Mutating a nanobody against a Mor transcription activator domain

A glutamate sits on a helix near the start of the target's chain, offering what any glutamate offers: a negatively charged tip that accepts hydrogen bonds, and a short carbon stem that other side chains can lean against. The target is a Mor transcription activator domain-containing protein from Gammaproteobacteria, and the sequence here may be just one domain of it.

Target: MTLVEEIAQEAGLEVMMLVCQIWGGQTLYIPDNPKPDHPIAQDIGYENLLHLVALYGGQTIHPPSLERPHLAQRAKARFLKQTGLSERRIAWVLGVSVNRIKYMLNGNKANAQWHERQEMEQELGA

Starting nanobody: DVQLQESGGGLVQAGGSLRLSCAASGSVLGLVVMGWWRQAPGKEREFVARIKNNGEIKLADSVKGRFTISIDSAENTLALQMNRLKPEDTAVYYCFAVRGSLYWGQGTQVTVSS

All the structures and binding outcomes below are computed, and none is measured in the laboratory. Residues are numbered sequentially along each chain, not by an antibody scheme. Each step mutates the parent sequence, meaning the best design so far, and is compared with it. At the outset, the nanobody cannot be placed on the target with any confidence.

The first step is R50Y, in the binder's CDR2 loop, and with it the binder is predicted to hold the target less firmly. A flexible, positively charged side chain gives way to a neutral aromatic ring. Neither version has a reliable pose, so contacts cannot explain the difference. The parent keeps its arginine.

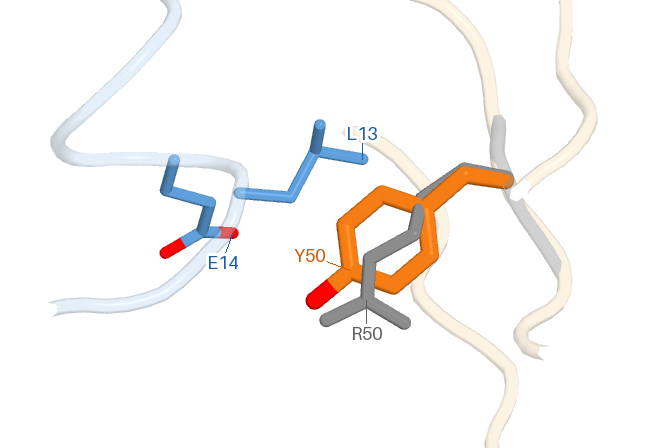
R50Y near target L13 and E14, with the old binder laid onto the new pose; in close-ups the old side chain is gray, the new one orange and target residues blue. Only one of the repeated predictions is pictured each time, with dashes for its possible hydrogen bonds; the text goes by what most predictions agree on, which may be fewer bonds.

Next, R50L is paired with V98A in CDR3. In terms of predicted binding, this is a move backward from the parent sequence. One mutation removes a charge and the other trims a hydrophobic side chain, but the placement remains uncertain and their effects cannot be separated. Both are dropped.

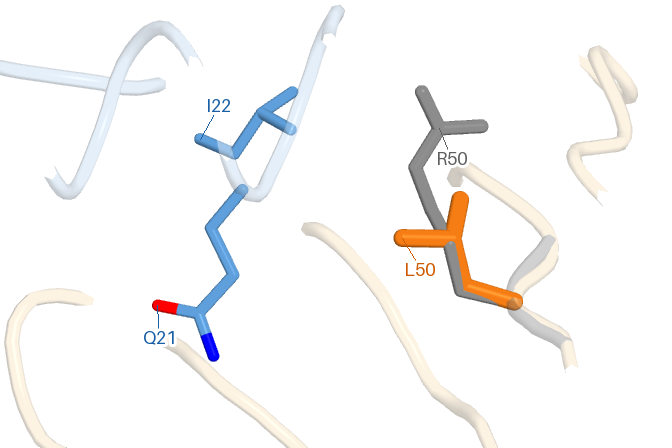
R50L near target Q21 and I22, with the old binder laid onto the new pose.

Under L102Y, also in CDR3, modelled binding is impaired. Tyrosine is larger than leucine, flatter, and polar at its tip. No dependable interface emerges to show which of these differences matters, and the leucine stays.

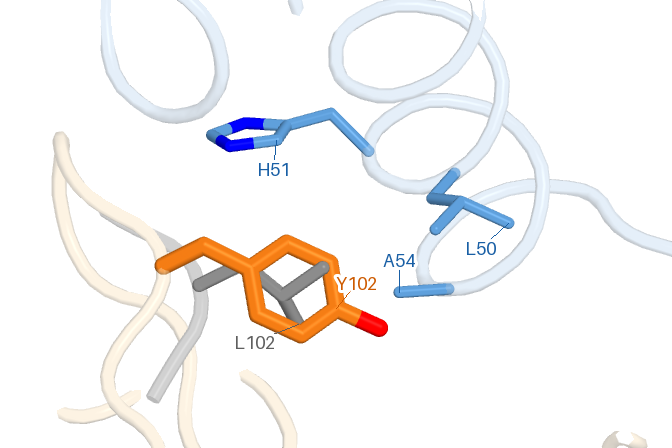
L102Y with target L50, H51 and A54.

L102E puts an acid at the same position, and I'd call it a loser for predicted binding. The pose is still unresolved. Since both an aromatic and a charged replacement fall short, the position may prefer a plain aliphatic side chain, and the parent retains one.

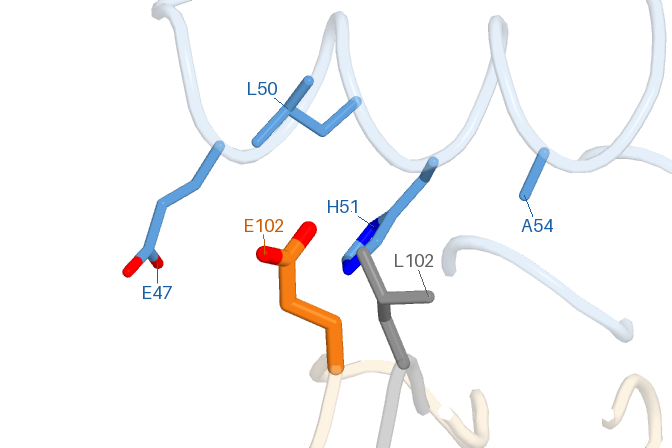
L102E with target E47, L50, H51 and A54.

With V32Q in CDR1 and V98R in CDR3, the binder is expected to grip the target less firmly. Two compact valines become long, polar side chains, which need more room and cost more to bury. That is only a possible explanation, as there are no trustworthy contacts to compare. Neither mutation is kept.

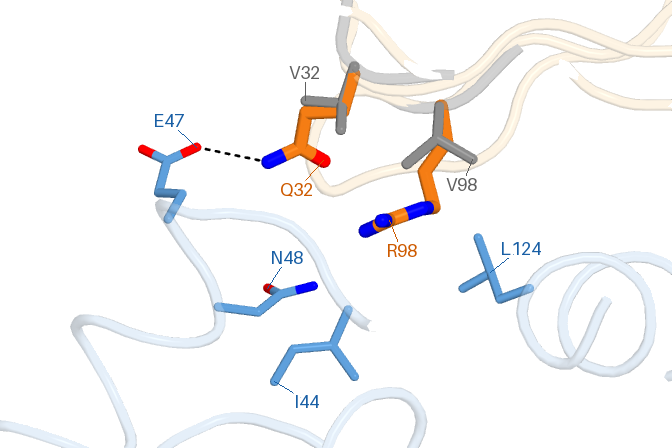
V98R and V32Q with target I44, E47, N48 and L124, the old binder laid onto the new pose.

The CDR1 pair L31F and V32S is neither a gain nor a loss in computed binding. It introduces an aromatic ring next to a small hydroxyl side chain, and the binder still finds no definite seat. Both changes might be harmless, or they might cancel. The parent sequence remains as it is.

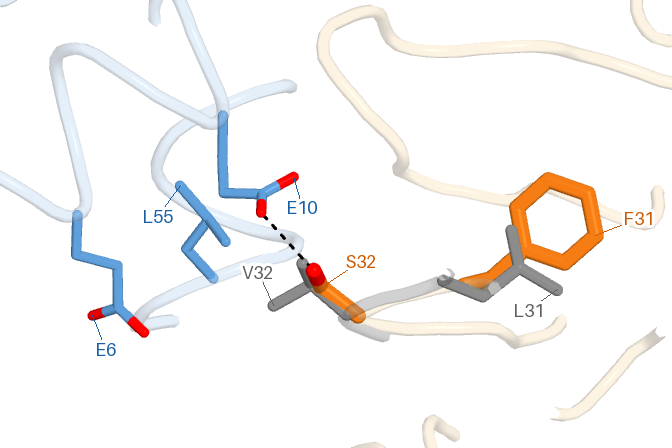
V32S and L31F with target E6, E10 and L55.

Predicted binding is impaired when V98T, G100P and S101V enter CDR3 together. Threonine adds polarity, valine takes it away, and proline constrains a backbone that glycine leaves flexible. With the pose uncertain before and after, no single mutation can be blamed, and all three are discarded.

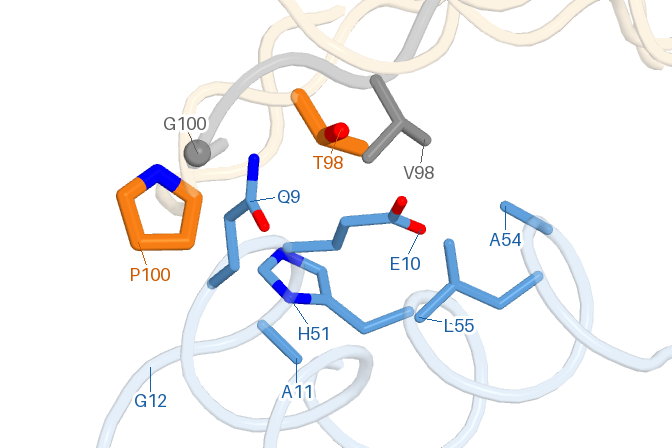
G100P and V98T with target residues including Q9, E10, A54 and L55.

F96Y adds a hydroxyl to the ring at the base of CDR3, and I'd call it a predicted winner. The binder now has a credible pose, in which Y96 rests against the target's A54 and forms a hydrogen bond to that residue's backbone. Alanine's small side chain leaves the nearby backbone accessible, and the hydroxyl, which phenylalanine lacks, plausibly uses it to fix the binder in place. F96Y joins the parent sequence.

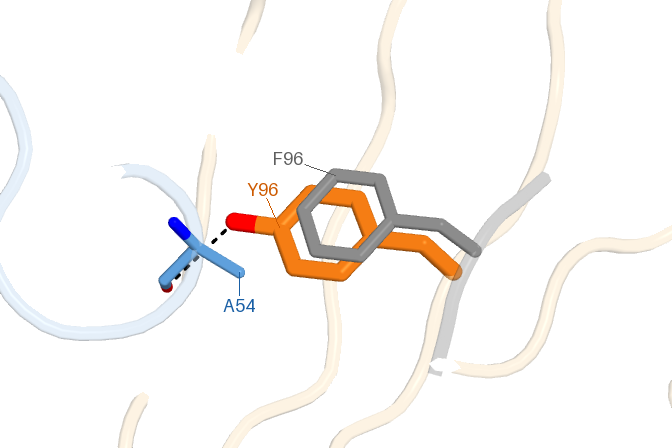
F96Y with target A54.

With R50M and G100D, the modelled hold on the target is far less firm. In the parent, the binder's R50 lies against target Y56 and G57, and hydrogen bonds to the G57 backbone and to Q59. The backbone of binder G100 bonds to E10, the target's helix glutamate. After the mutations, the pose is no longer reliable. Methionine cannot reproduce arginine's hydrogen bonds, and aspartate brings a negative charge close to E10, so either could be responsible. Both are rejected.

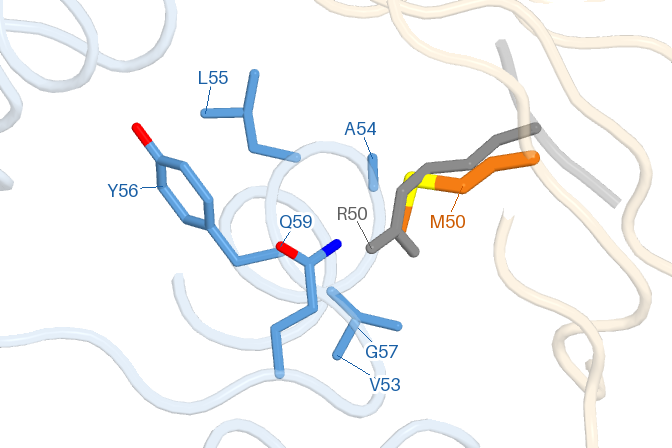
R50M with target residues including Y56, G57 and Q59.

V98I sets predicted binding back relative to the parent sequence. The binder's V98 nestles against target E10 and L55, whereas the isoleucine version cannot be docked with confidence. Only one carbon is added and the side chain remains hydrophobic, which suggests a space with little room to spare. Valine stays.

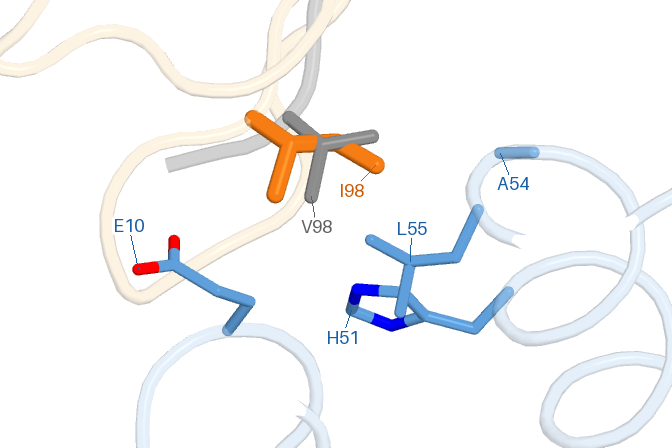
V98I with target E10, H51, A54 and L55.

Under V98A and S101G, computed binding is severely impaired. In the parent, V98 fills the space by target E10 and L55, while S101 only grazes target E10 and H51. The variant loses the defined pose. Shrinking the valine may leave a gap, and glycine may loosen the loop, but this step cannot distinguish the two. The pair is not carried forward.

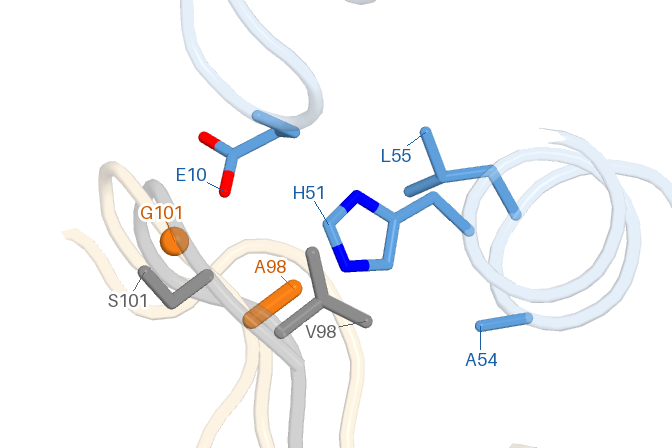
V98A and S101G with target E10, H51, A54 and L55.

I'd call G100V, made on its own, a heavy loser for predicted binding. The binder's G100 uses its backbone to hydrogen bond with target E10, and with valine there the whole placement becomes doubtful. Glycine can approach a partner closely and adopt backbone angles that are difficult for other residues. A branched side chain probably interferes with one or both abilities, and the parent keeps glycine.

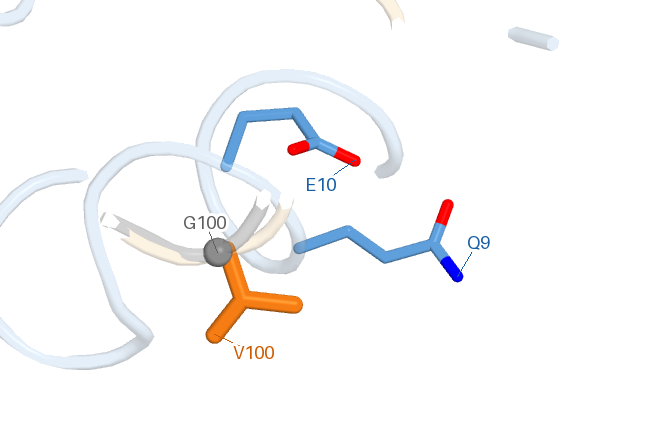
G100V with target Q9 and E10, the variant laid onto the earlier design's pose.

With V32T and M34L in CDR1 and G55K in CDR2, the binder is predicted to hold the target far more firmly. V32 simply leans on target E10, while T32 keeps that contact and adds a hydrogen bond. Threonine has nearly the shape of valine with a hydroxyl in place of a methyl, a natural match for glutamate's stem and tip. Binder positions 34 and 55 make no lasting contact with the target before or after. Elsewhere, binder K52 gains a salt bridge to target E6, and binder L102 loses contact with target A54. T32 offers the most visible explanation, but the credit belongs to the group, and all three mutations enter the parent sequence.

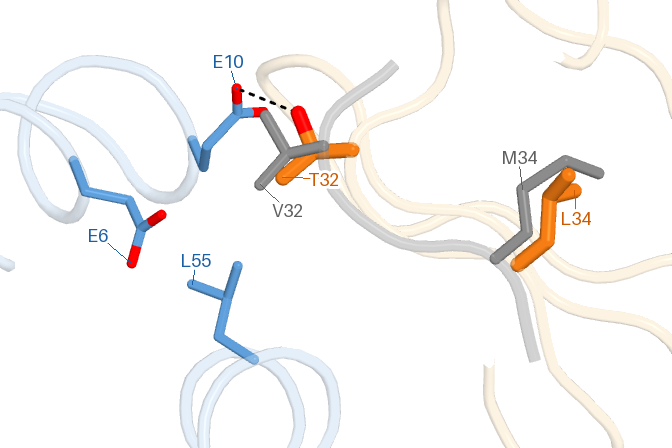
V32T and M34L with target E6, E10 and L55.

In terms of modelled binding, R99K with S101G is an improvement over the parent sequence. The binder's R99 only brushes target E10, and K99 touches Q9 and E10 just as lightly. Position 101 bonds backbone to backbone with E10, whether it is serine or glycine, and binder L102 gives up a backbone hydrogen bond to target H51. These contacts do not account for the gain. Both mutations are kept. S101G also appeared in the unsuccessful pair with V98A, on an earlier parent, which shows how little a combined result says about one member.

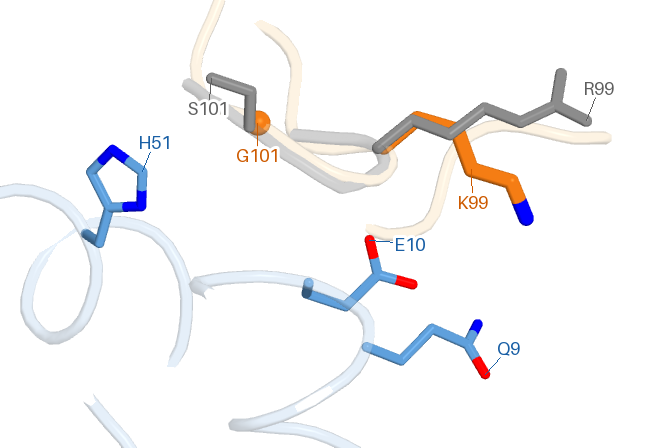
S101G and R99K with target Q9, E10 and H51.

Expected binding is badly impaired under V33I and G100L. The parent's V33, in CDR1, sits against target L55, and its G100 backbone bonds to target E10. The variant has no convincing pose. Both mutations add bulk at points of contact. Crowding at position 100 would agree with the G100V result, though V33I may contribute too. Neither is adopted.

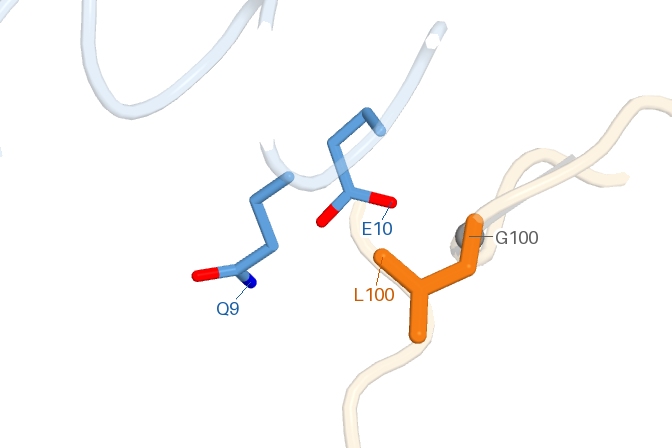
G100L with target Q9 and E10, the variant laid onto the earlier design's pose.

G100S and G101P replace the adjacent glycines of CDR3, and I'd call them a big predicted loser. Both glycines hydrogen bond to target E10 through their backbones, and without them the binder's position becomes uncertain. Proline has no backbone NH to donate and restricts the loop's shape, while even serine may be too large at position 100. The causes cannot be separated, and both glycines stay.

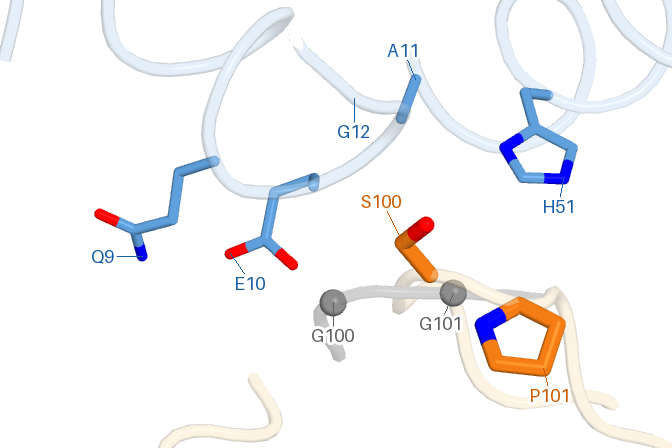
G100S and G101P with target residues including Q9, E10 and H51.

With L29N in CDR1, the binder's computed hold is less firm. Neither leucine nor asparagine makes a consistent contact with the target, yet binder K52 loses its hydrogen bond to the backbone of target L55. The effect seems indirect: perhaps the hydrophobic leucine helps support the binder's loops in a way that asparagine cannot. The parent keeps L29.

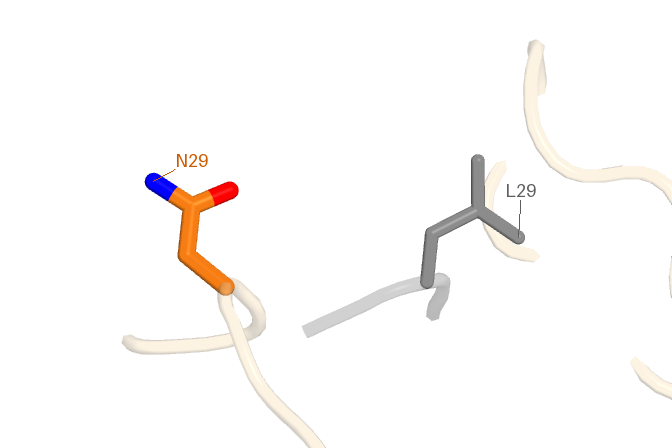
L29N, with the old binder laid onto the new pose and no target residue close enough to be drawn.

R50I with L102S is a long way backward from the parent sequence in predicted binding. The binder's R50 lies on target G57 and bonds to its backbone, while L102 presses against target L50 and H51. The variant no longer settles into a dependable pose. Isoleucine lacks arginine's hydrogen bond donors and serine lacks leucine's hydrophobic surface, so each loss is a plausible cause. Both mutations are dropped.

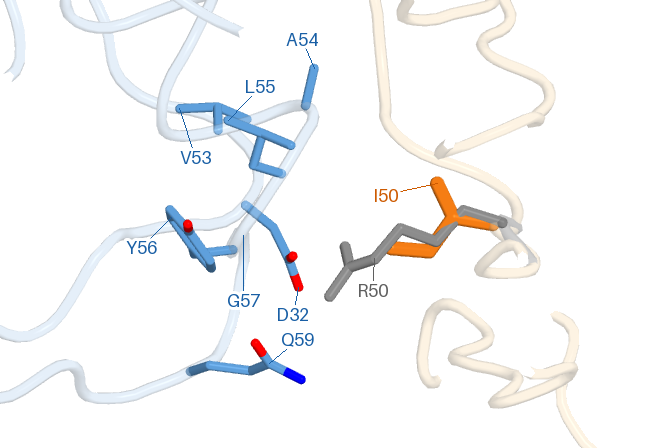
R50I with target residues including Y56, G57 and Q59, the variant laid onto the earlier design's pose.

The best design overall carries V32T, M34L, G55K, F96Y, R99K and S101G. It is predicted to bind far better than the starting nanobody, and its interface is modelled with confidence.

Final nanobody: DVQLQESGGGLVQAGGSLRLSCAASGSVLGLTVLGWWRQAPGKEREFVARIKNNKEIKLADSVKGRFTISIDSAENTLALQMNRLKPEDTAVYYCYAVKGGLYWGQGTQVTVSS

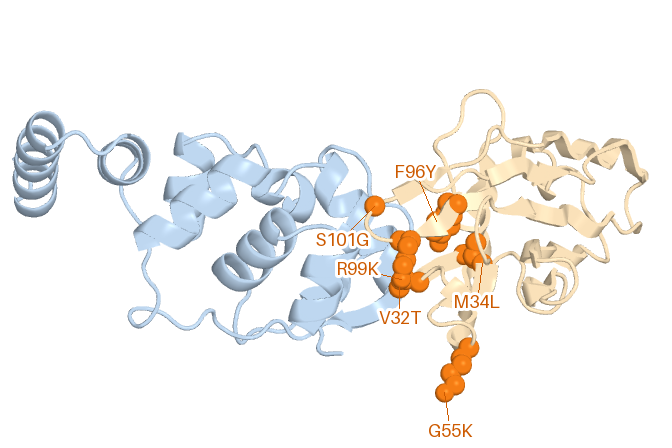
The whole final complex, with the target pale blue, the binder pale orange and the side chains that differ from the start as orange spheres.

What the predictions favor against this target is a close fit around its E10. The binder meets that glutamate with a threonine at position 32, which both touches and hydrogen bonds to it, and with the backbones of glycines at 100 and 101. Along the target's helix from L50 to L55, the favored residues are valines at binder positions 33 and 98 against L55, leucine at 102 against L50 and H51, and tyrosine at 96 against A54. That tyrosine is the only gain traced to a single mutation.

Positive side chains complete the modelled interface. Binder R50 bonds to the backbone of target G57, K52 pairs with target E6 and bonds to the L55 backbone, and K58 pairs with target D32 while resting on G58. The framework residue F47 lies against target D32 and bonds through its backbone to N33. K58 and F47, like K52, are never mutated, so the case for them rests on contacts alone.

The predictions argue against adding a side chain at binder position 100, resizing V98, and replacing R50 or L102, although several of those trials changed more than one residue. They also caution against making L29 polar, even though it has no steady contact with the target. The favored binder keeps its side chains compact where the fit appears tight, and places hydrogen bond donors where the target offers an acid or an exposed backbone.